Scientist: The target is ribosomal protein uL5 from Haloarcula marismortui: SSESESGGDFHEMREPRIEKVVVHMGIGHGGRDLANAEDILGEITGQMPVRTKAKRTVGEFDIREGDPIGAKVTLRDEMAEEFLQTALPLAELATSQFDDTGNFSFGVEEHTEFPSQEYDPSIGIYGLDVTVNLVRPGYRVAKRDKASRSIPTKHRLNPADAVAFIESTYDVEVSE

The starting design is a 63-residue minibinder: QDFTDEEYIDLARLYFEALGYDGPIMMKVAVKNFKSSLARRTGGETKEIFRKALAKIRAERAQ

Here is the predicted structure of the unmutated complex.
Amino acid sequence: SSESESGGDFHEMREPRIEKVVVHMGIGHGGRDLANAEDILGEITGQMPVRTKAKRTVGEFDIREGDPIGAKVTLRDEMAEEFLQTALPLAELATSQFDDTGNFSFGVEEHTEFPSQEYDPSIGIYGLDVTVNLVRPGYRVAKRDKASRSIPTKHRLNPADAVAFIESTYDVEVSE
Amino acid sequence: QDFTDEEYIDLARLYFEALGYDGPIMMKVAVKNFKSSLARRTGGETKEIFRKALAKIRAERAQ
């Protein structure tokens, strides 16, 4: 029936949590634009970003594997929660953005939508993409038959549970 | 502006797909950022590279 016995443990094991939030700005090249993106990302998230690098050479655009092409930051715990409180209301969320593991992505098309940011014509406008990983803590995969150990140890959500969690936790709407 | 918005979108998709970006949200945001960067690039060699890439895209679409 209810989880009324010292139930914090039960709720934590069943209730989804934010595992991490990756905030990324894909620029496609280095230089001033990438430096601007790093500054913006650091100001918005409060955490120093790292550069992402080209995964392969693209001869048509004179890009070599390893060239810096973007910036990202991975947020956890309180920093992830604080970021989402600000960012989720700025995005248009749809159920199609959730995958079958309950993770989802959204974009913020203009960085100036964030309260910390003001338009600067010399910098211009940059968009951010955000990937959110959700998990159900406390669930043990070993409860399954020991003979079939192909199941990952991660705790998975289905998309419907993830949508419900996000809508209730952040007071936002996810459209169909 | 040396290319249409549609042409910039086509170029950006080719560019970011080749860089390993996937998923519609990441692509949408990256395309927007790339379009702004392309508008600031005016070199003749860069334009020729872009024209060749667009020609390939158009040829592939025509089958």

Where do they meet?

Colleague: On a sheet and its neighbouring loops and helices. Binder Leu11, Leu14, Tyr15 and Phe50 gather around target Phe61, while binder Tyr21 and Val29 reach the sheet at target His24 and Asp129. All structures and binding outcomes here are computed rather than measured. Each step mutates the template, meaning the best binder so far, and is compared with it.

Scientist: Is Arg41Leu a gain, a loss or neutral for binding?

Colleague: Neutral, by prediction, so the template stays. In helix 2, Arg41 has no steady partner, and leucine only grazes target Ile125 and Tyr126 in a shifted pose.

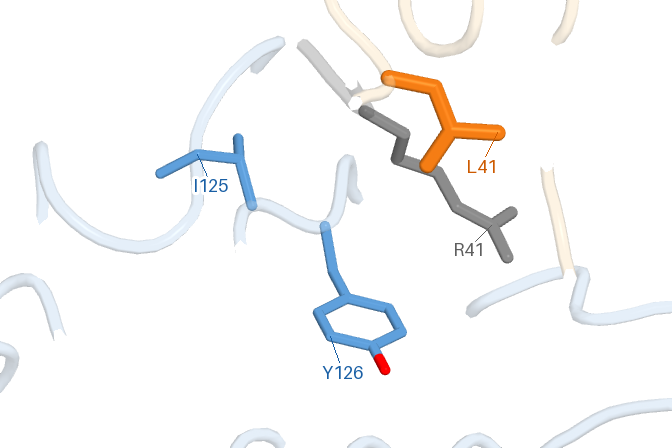
Arg41Leu near target Ile125 and Tyr126, with the old binder overlaid on the new pose, the old side chain gray, the new orange and target residues blue. The close-ups each come from a single predicted structure, whose polar contacts are dashed; the description keeps to bonds found in a majority of the models.

Scientist: Should Ala18Val + Ser37Arg go into affinity maturation?

Colleague: It is optional; predicted binding is about the same, and the pair is not kept. The pose shifts, and Val18 in helix 1 rests against target Arg56 and Val58, which alanine only brushes, and forms a backbone hydrogen bond with target Lys55. Position 37, previously unengaged, just reaches target Ile27 and His29.

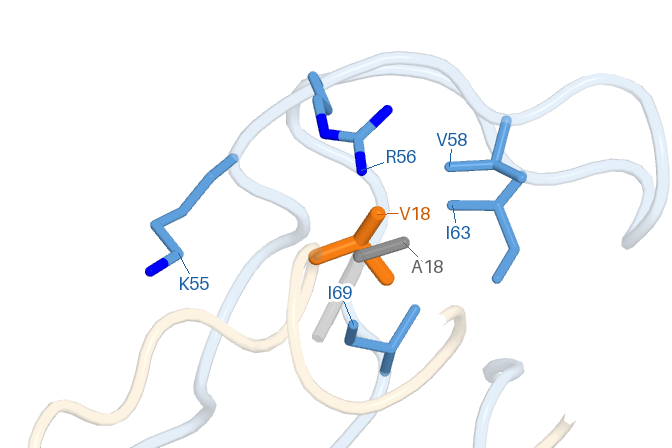
Ala18Val with target Lys55, Arg56, Val58, Ile63 and Ile69, the old binder overlaid on the new pose.

Scientist: Is Val29Tyr + Ser36Arg an improvement or a regression?

Colleague: A predicted regression. In the template's helix 2, Val29 lies against target Asp129 and Ser36 has no steady contact. The variant cannot be placed reliably, so contacts offer no explanation.

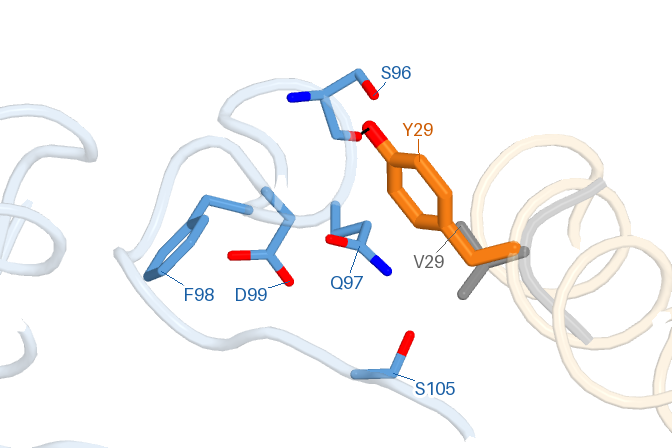
Val29Tyr with target Gln97, Asp99 and Ser105, the old binder overlaid on the new pose.

Scientist: What would you expect from Ile49Lys?

Colleague: Expect much stronger binding; this becomes the template. Ile49 in helix 3 hardly reaches target Glu60 and Asp62, whereas lysine forms a salt bridge with Asp62. The pose also shifts, bringing binder Ala18, Tyr21 and Pro24 to target Ile63, Thr131 and Ser105, so the benefit may extend beyond the charge pair.

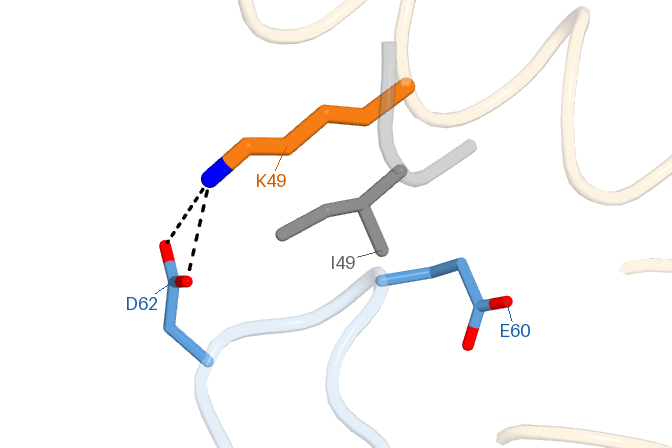
Ile49Lys with target Glu60 and Asp62.

Scientist: Does Val29Tyr + Ser37Arg + Arg41Leu + Phe50Ile improve affinity?

Colleague: No, predicted affinity drops sharply. Tyr29 and Arg37 bond to target Asp129 in a shifted pose, but the hydrogen bonds from Ser37 and Arg41 to the target backbone disappear. Binder positions 11, 14 and 50 all leave target Phe61, and Leu41 arriving there may not compensate. No single mutation can be blamed.

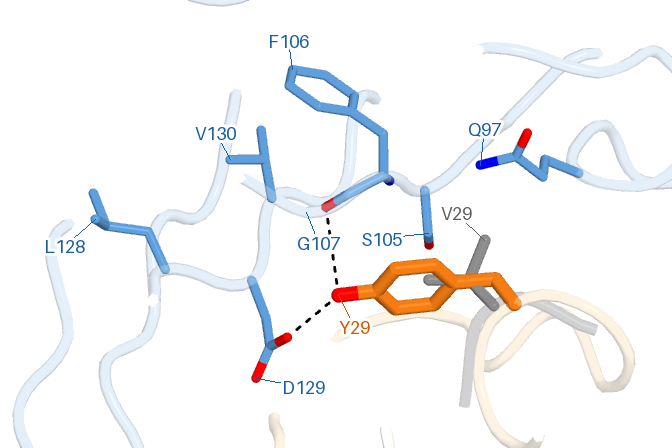
Val29Tyr with target Ser105, Phe106, Gly107 and Asp129, the old binder overlaid on the new pose.

Scientist: Does Glu17Asp + Phe50Ser reduce the binder's hold?

Colleague: Yes, the modelled hold is reduced. Asp17 in helix 1 forms a salt bridge with target Arg56, which glutamate only skims. However, the small Ser50 scarcely reaches target Phe61, and binder Leu11 loses that ring too. The lost packing plausibly outweighs the new bridge.

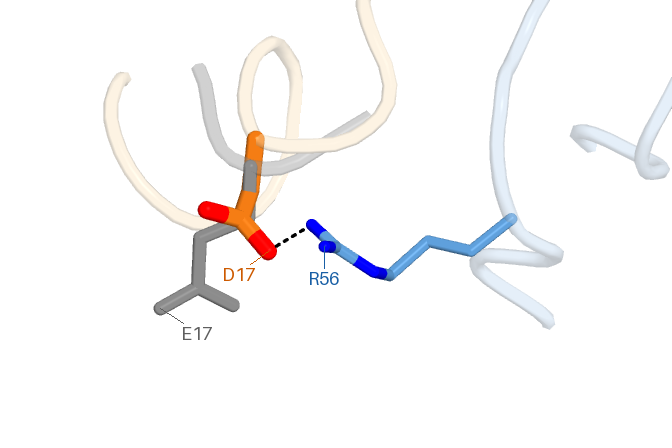
Glu17Asp with target Arg56.

Scientist: How would you label Ala18Glu + Phe34Tyr: gain, loss or neutral?

Colleague: A predicted loss. Ala18 fits against target Ile63, while glutamate brings a negative charge near target Glu60. In helix 2, position 34 trades target Phe61 for His29, and binder Leu11 and Leu14 also leave Phe61 as the pose moves. Repulsion and lost packing could both contribute.

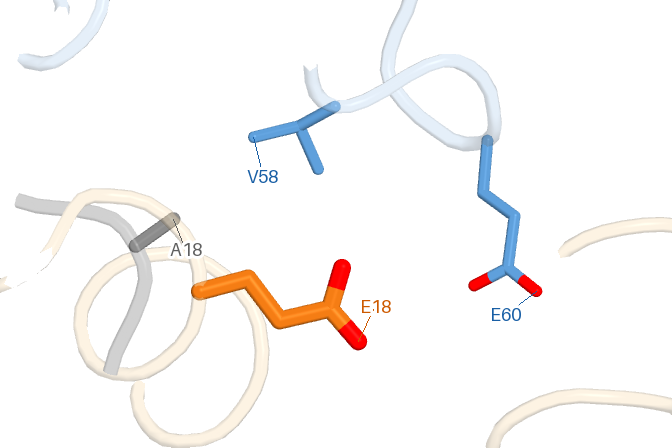
Ala18Glu with target Val58 and Glu60, the old binder overlaid on the new pose.

Scientist: Does Pro24Asn belong in affinity maturation?

Colleague: No, it is predicted to undermine binding. This loop position keeps touching target Ser105 and adds a hydrogen bond to it, but binder Tyr21 loses its bond to target Thr131, and binder Arg40 its bridge to target Asp33. Other salt bridges form, so the contacts are inconclusive. Perhaps proline's rigidity helps shape the loop.

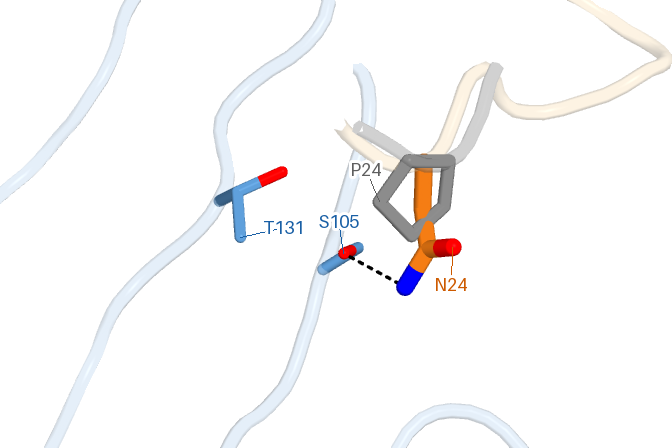
Pro24Asn with target Ser105 and Thr131.

Scientist: Is Phe16Tyr + Met26Asp + Val29Tyr + Ser36Arg an improvement or a regression?

Colleague: A predicted improvement, and the new template. Position 16 in helix 1, previously unengaged, hydrogen-bonds to target Asp129. Loop residue Asp26 keeps methionine's packing on target Gln97 and Phe106 and bonds to Ser105 and Gly107. Tyr29 covers valine's patch and adds bonds to the target backbone at Gly127 and Leu128. Position 36 switches its hydrogen bond from target Ile125 to Glu109. The last two mutations fare worse as a pair on the starting design, so context seems to matter, and the credit belongs to the group.

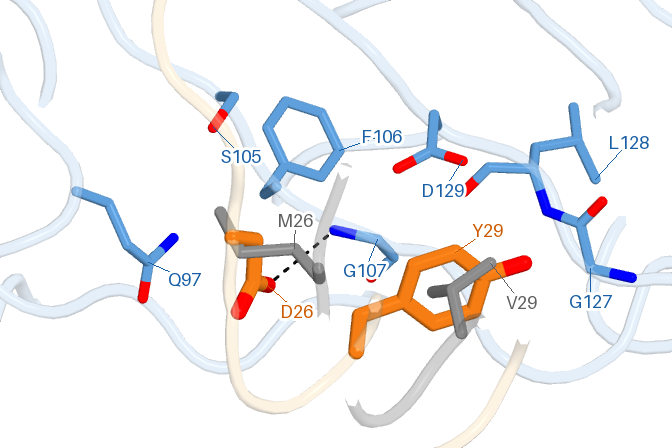
Val29Tyr and Met26Asp with target Gln97, Ser105, Phe106, Gly107, Gly127, Leu128 and Asp129.

Scientist: What should I expect from Lys49Ile + Phe50Ile?

Colleague: Expect stronger binding, probably; this becomes the template. Position 49 gives up its bridge to target Asp62 and settles against target Phe61, which position 50 releases. Binder Ala53 joins that ring as Leu11 leaves it. This repacking may make the salt bridge dispensable, though neither mutation is tested alone here.

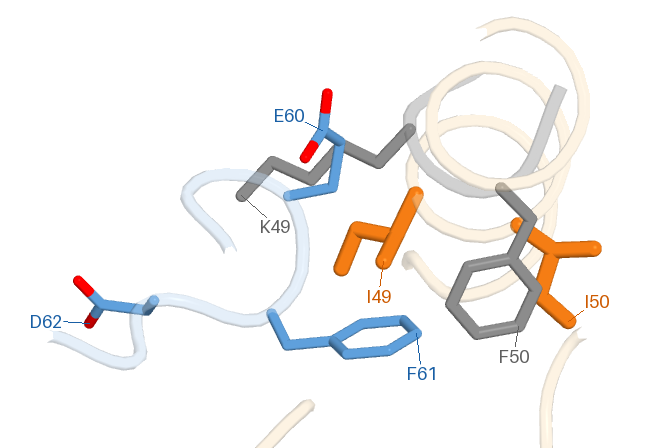
Lys49Ile and Phe50Ile with target Glu60, Phe61 and Asp62.

Scientist: Can you tell me whether Ala18Glu + Pro24His + Arg36Met + Arg41His improves affinity?

Colleague: It does not; computed affinity falls steeply. The replaced residues contact target Ile63, Ser105, Glu109 and His29, respectively, so several anchors change together. No reliable pose emerges to show which matters most.

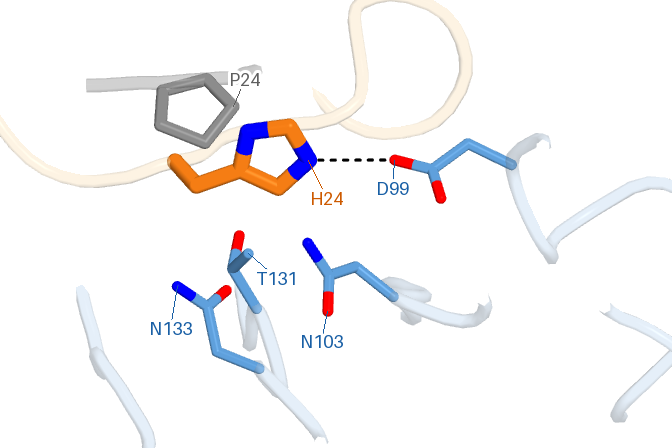
Pro24His with target Asp99, Asn103, Thr131 and Asn133, the old binder overlaid on the new pose.

Scientist: Does Tyr16Gln + Arg41Thr + Lys52His + Ala53Trp loosen the hold?

Colleague: Yes, the predicted hold is weaker. Gln16 keeps the hydrogen bond to target Asp129 without the ring's packing. Thr41 loses target His29, and His52 loses a faint contact with target Glu60. In helix 3, Trp53 adds target Val58 to alanine's contacts, but binder Tyr15 parts from target Gly28. These effects cannot be separated.

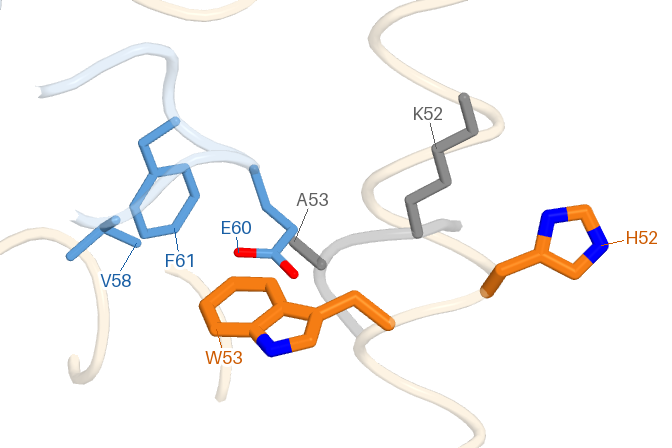
Ala53Trp and Lys52His with target Val58, Glu60 and Phe61.

Scientist: Is Tyr16Ser + Tyr21His a gain, a loss or neutral?

Colleague: Neutral in the predictions, so the template stays. Ser16 loses target Asp129, while loop position 21 exchanges packing on target His24 and Asp129 for a hydrogen bond to Asp129. One bond may stand in for the other.

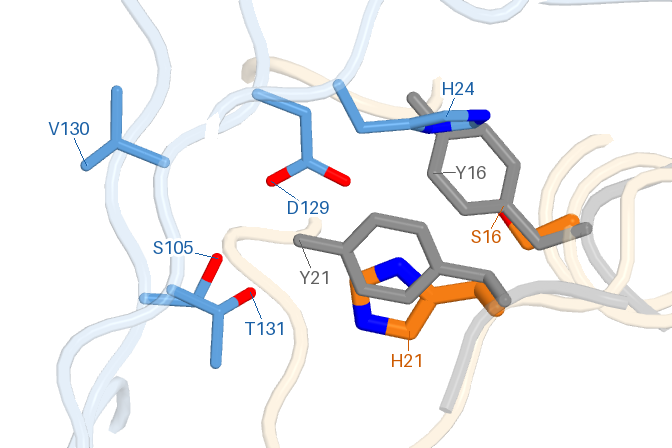
Tyr21His and Tyr16Ser with target His24, Ser105, Asp129 and Thr131.

Scientist: Should Ala53Arg go into affinity maturation?

Colleague: No, it is expected to weaken binding. Alanine lies against target Glu60 and Phe61. Arginine gains a salt bridge to that glutamate, but loses the ring and approaches target Arg56. Lost packing and like-charge repulsion probably outweigh the bridge.

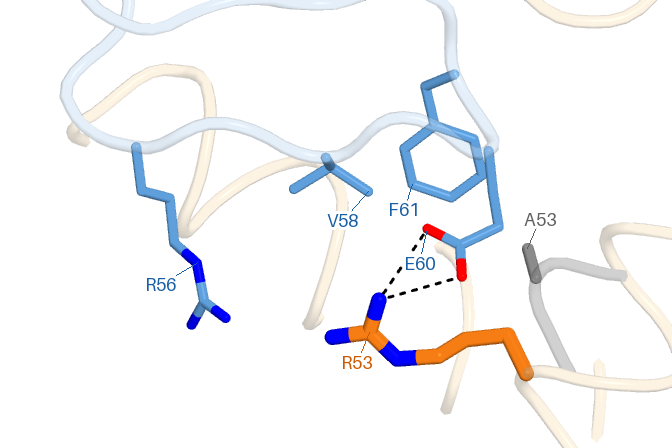
Ala53Arg with target Arg56, Val58, Glu60 and Phe61.

Scientist: Which design is best overall?

Colleague: The template left by Lys49Ile + Phe50Ile: QDFTDEEYIDLARLYYEALGYDGPIDMKYAVKNFKRSLARRTGGETKEIIRKALAKIRAERAQ

Relative to the start it carries Phe16Tyr + Met26Asp + Val29Tyr + Ser36Arg + Phe50Ile, with position 49 back at isoleucine. It is predicted to bind far better, through a confidently modelled interface.

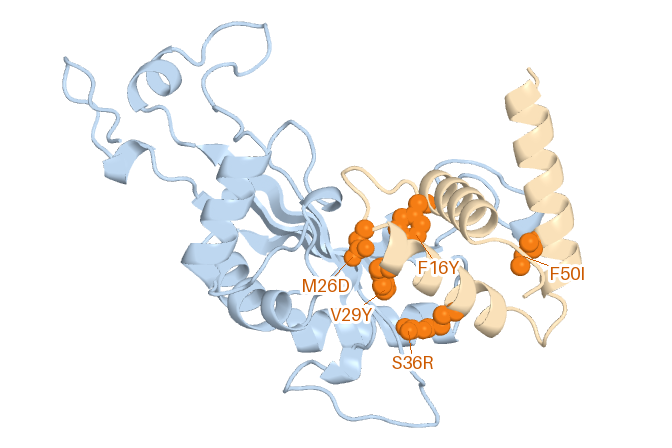
The final complex, with the target pale blue, the binder pale orange and side chains that differ from the start as orange spheres.

Scientist: What does this target want from a binder?

Colleague: The predictions favor nonpolar packing around target Phe61, supplied by binder Leu14, Tyr15, Phe34, Ile49 and Ala53. Lys49 paired with target Asp62 is also favored in the starting background. Along the sheet they favor a rigid Pro24 and a hydrogen-bonding group of Tyr16, Asp26 and Tyr29, although His21 may substitute for Tyr16 at target Asp129. Positive Lys32 and Arg36 on the binder complement target Glu109.

They disfavor arginine at binder position 53 and asparagine at 24. From combined mutations only, they also argue against an acid at 18 and against stripping contacts from target Phe61. A new salt bridge or hydrogen bond does not ensure better predicted binding, so weigh it against the contacts it displaces.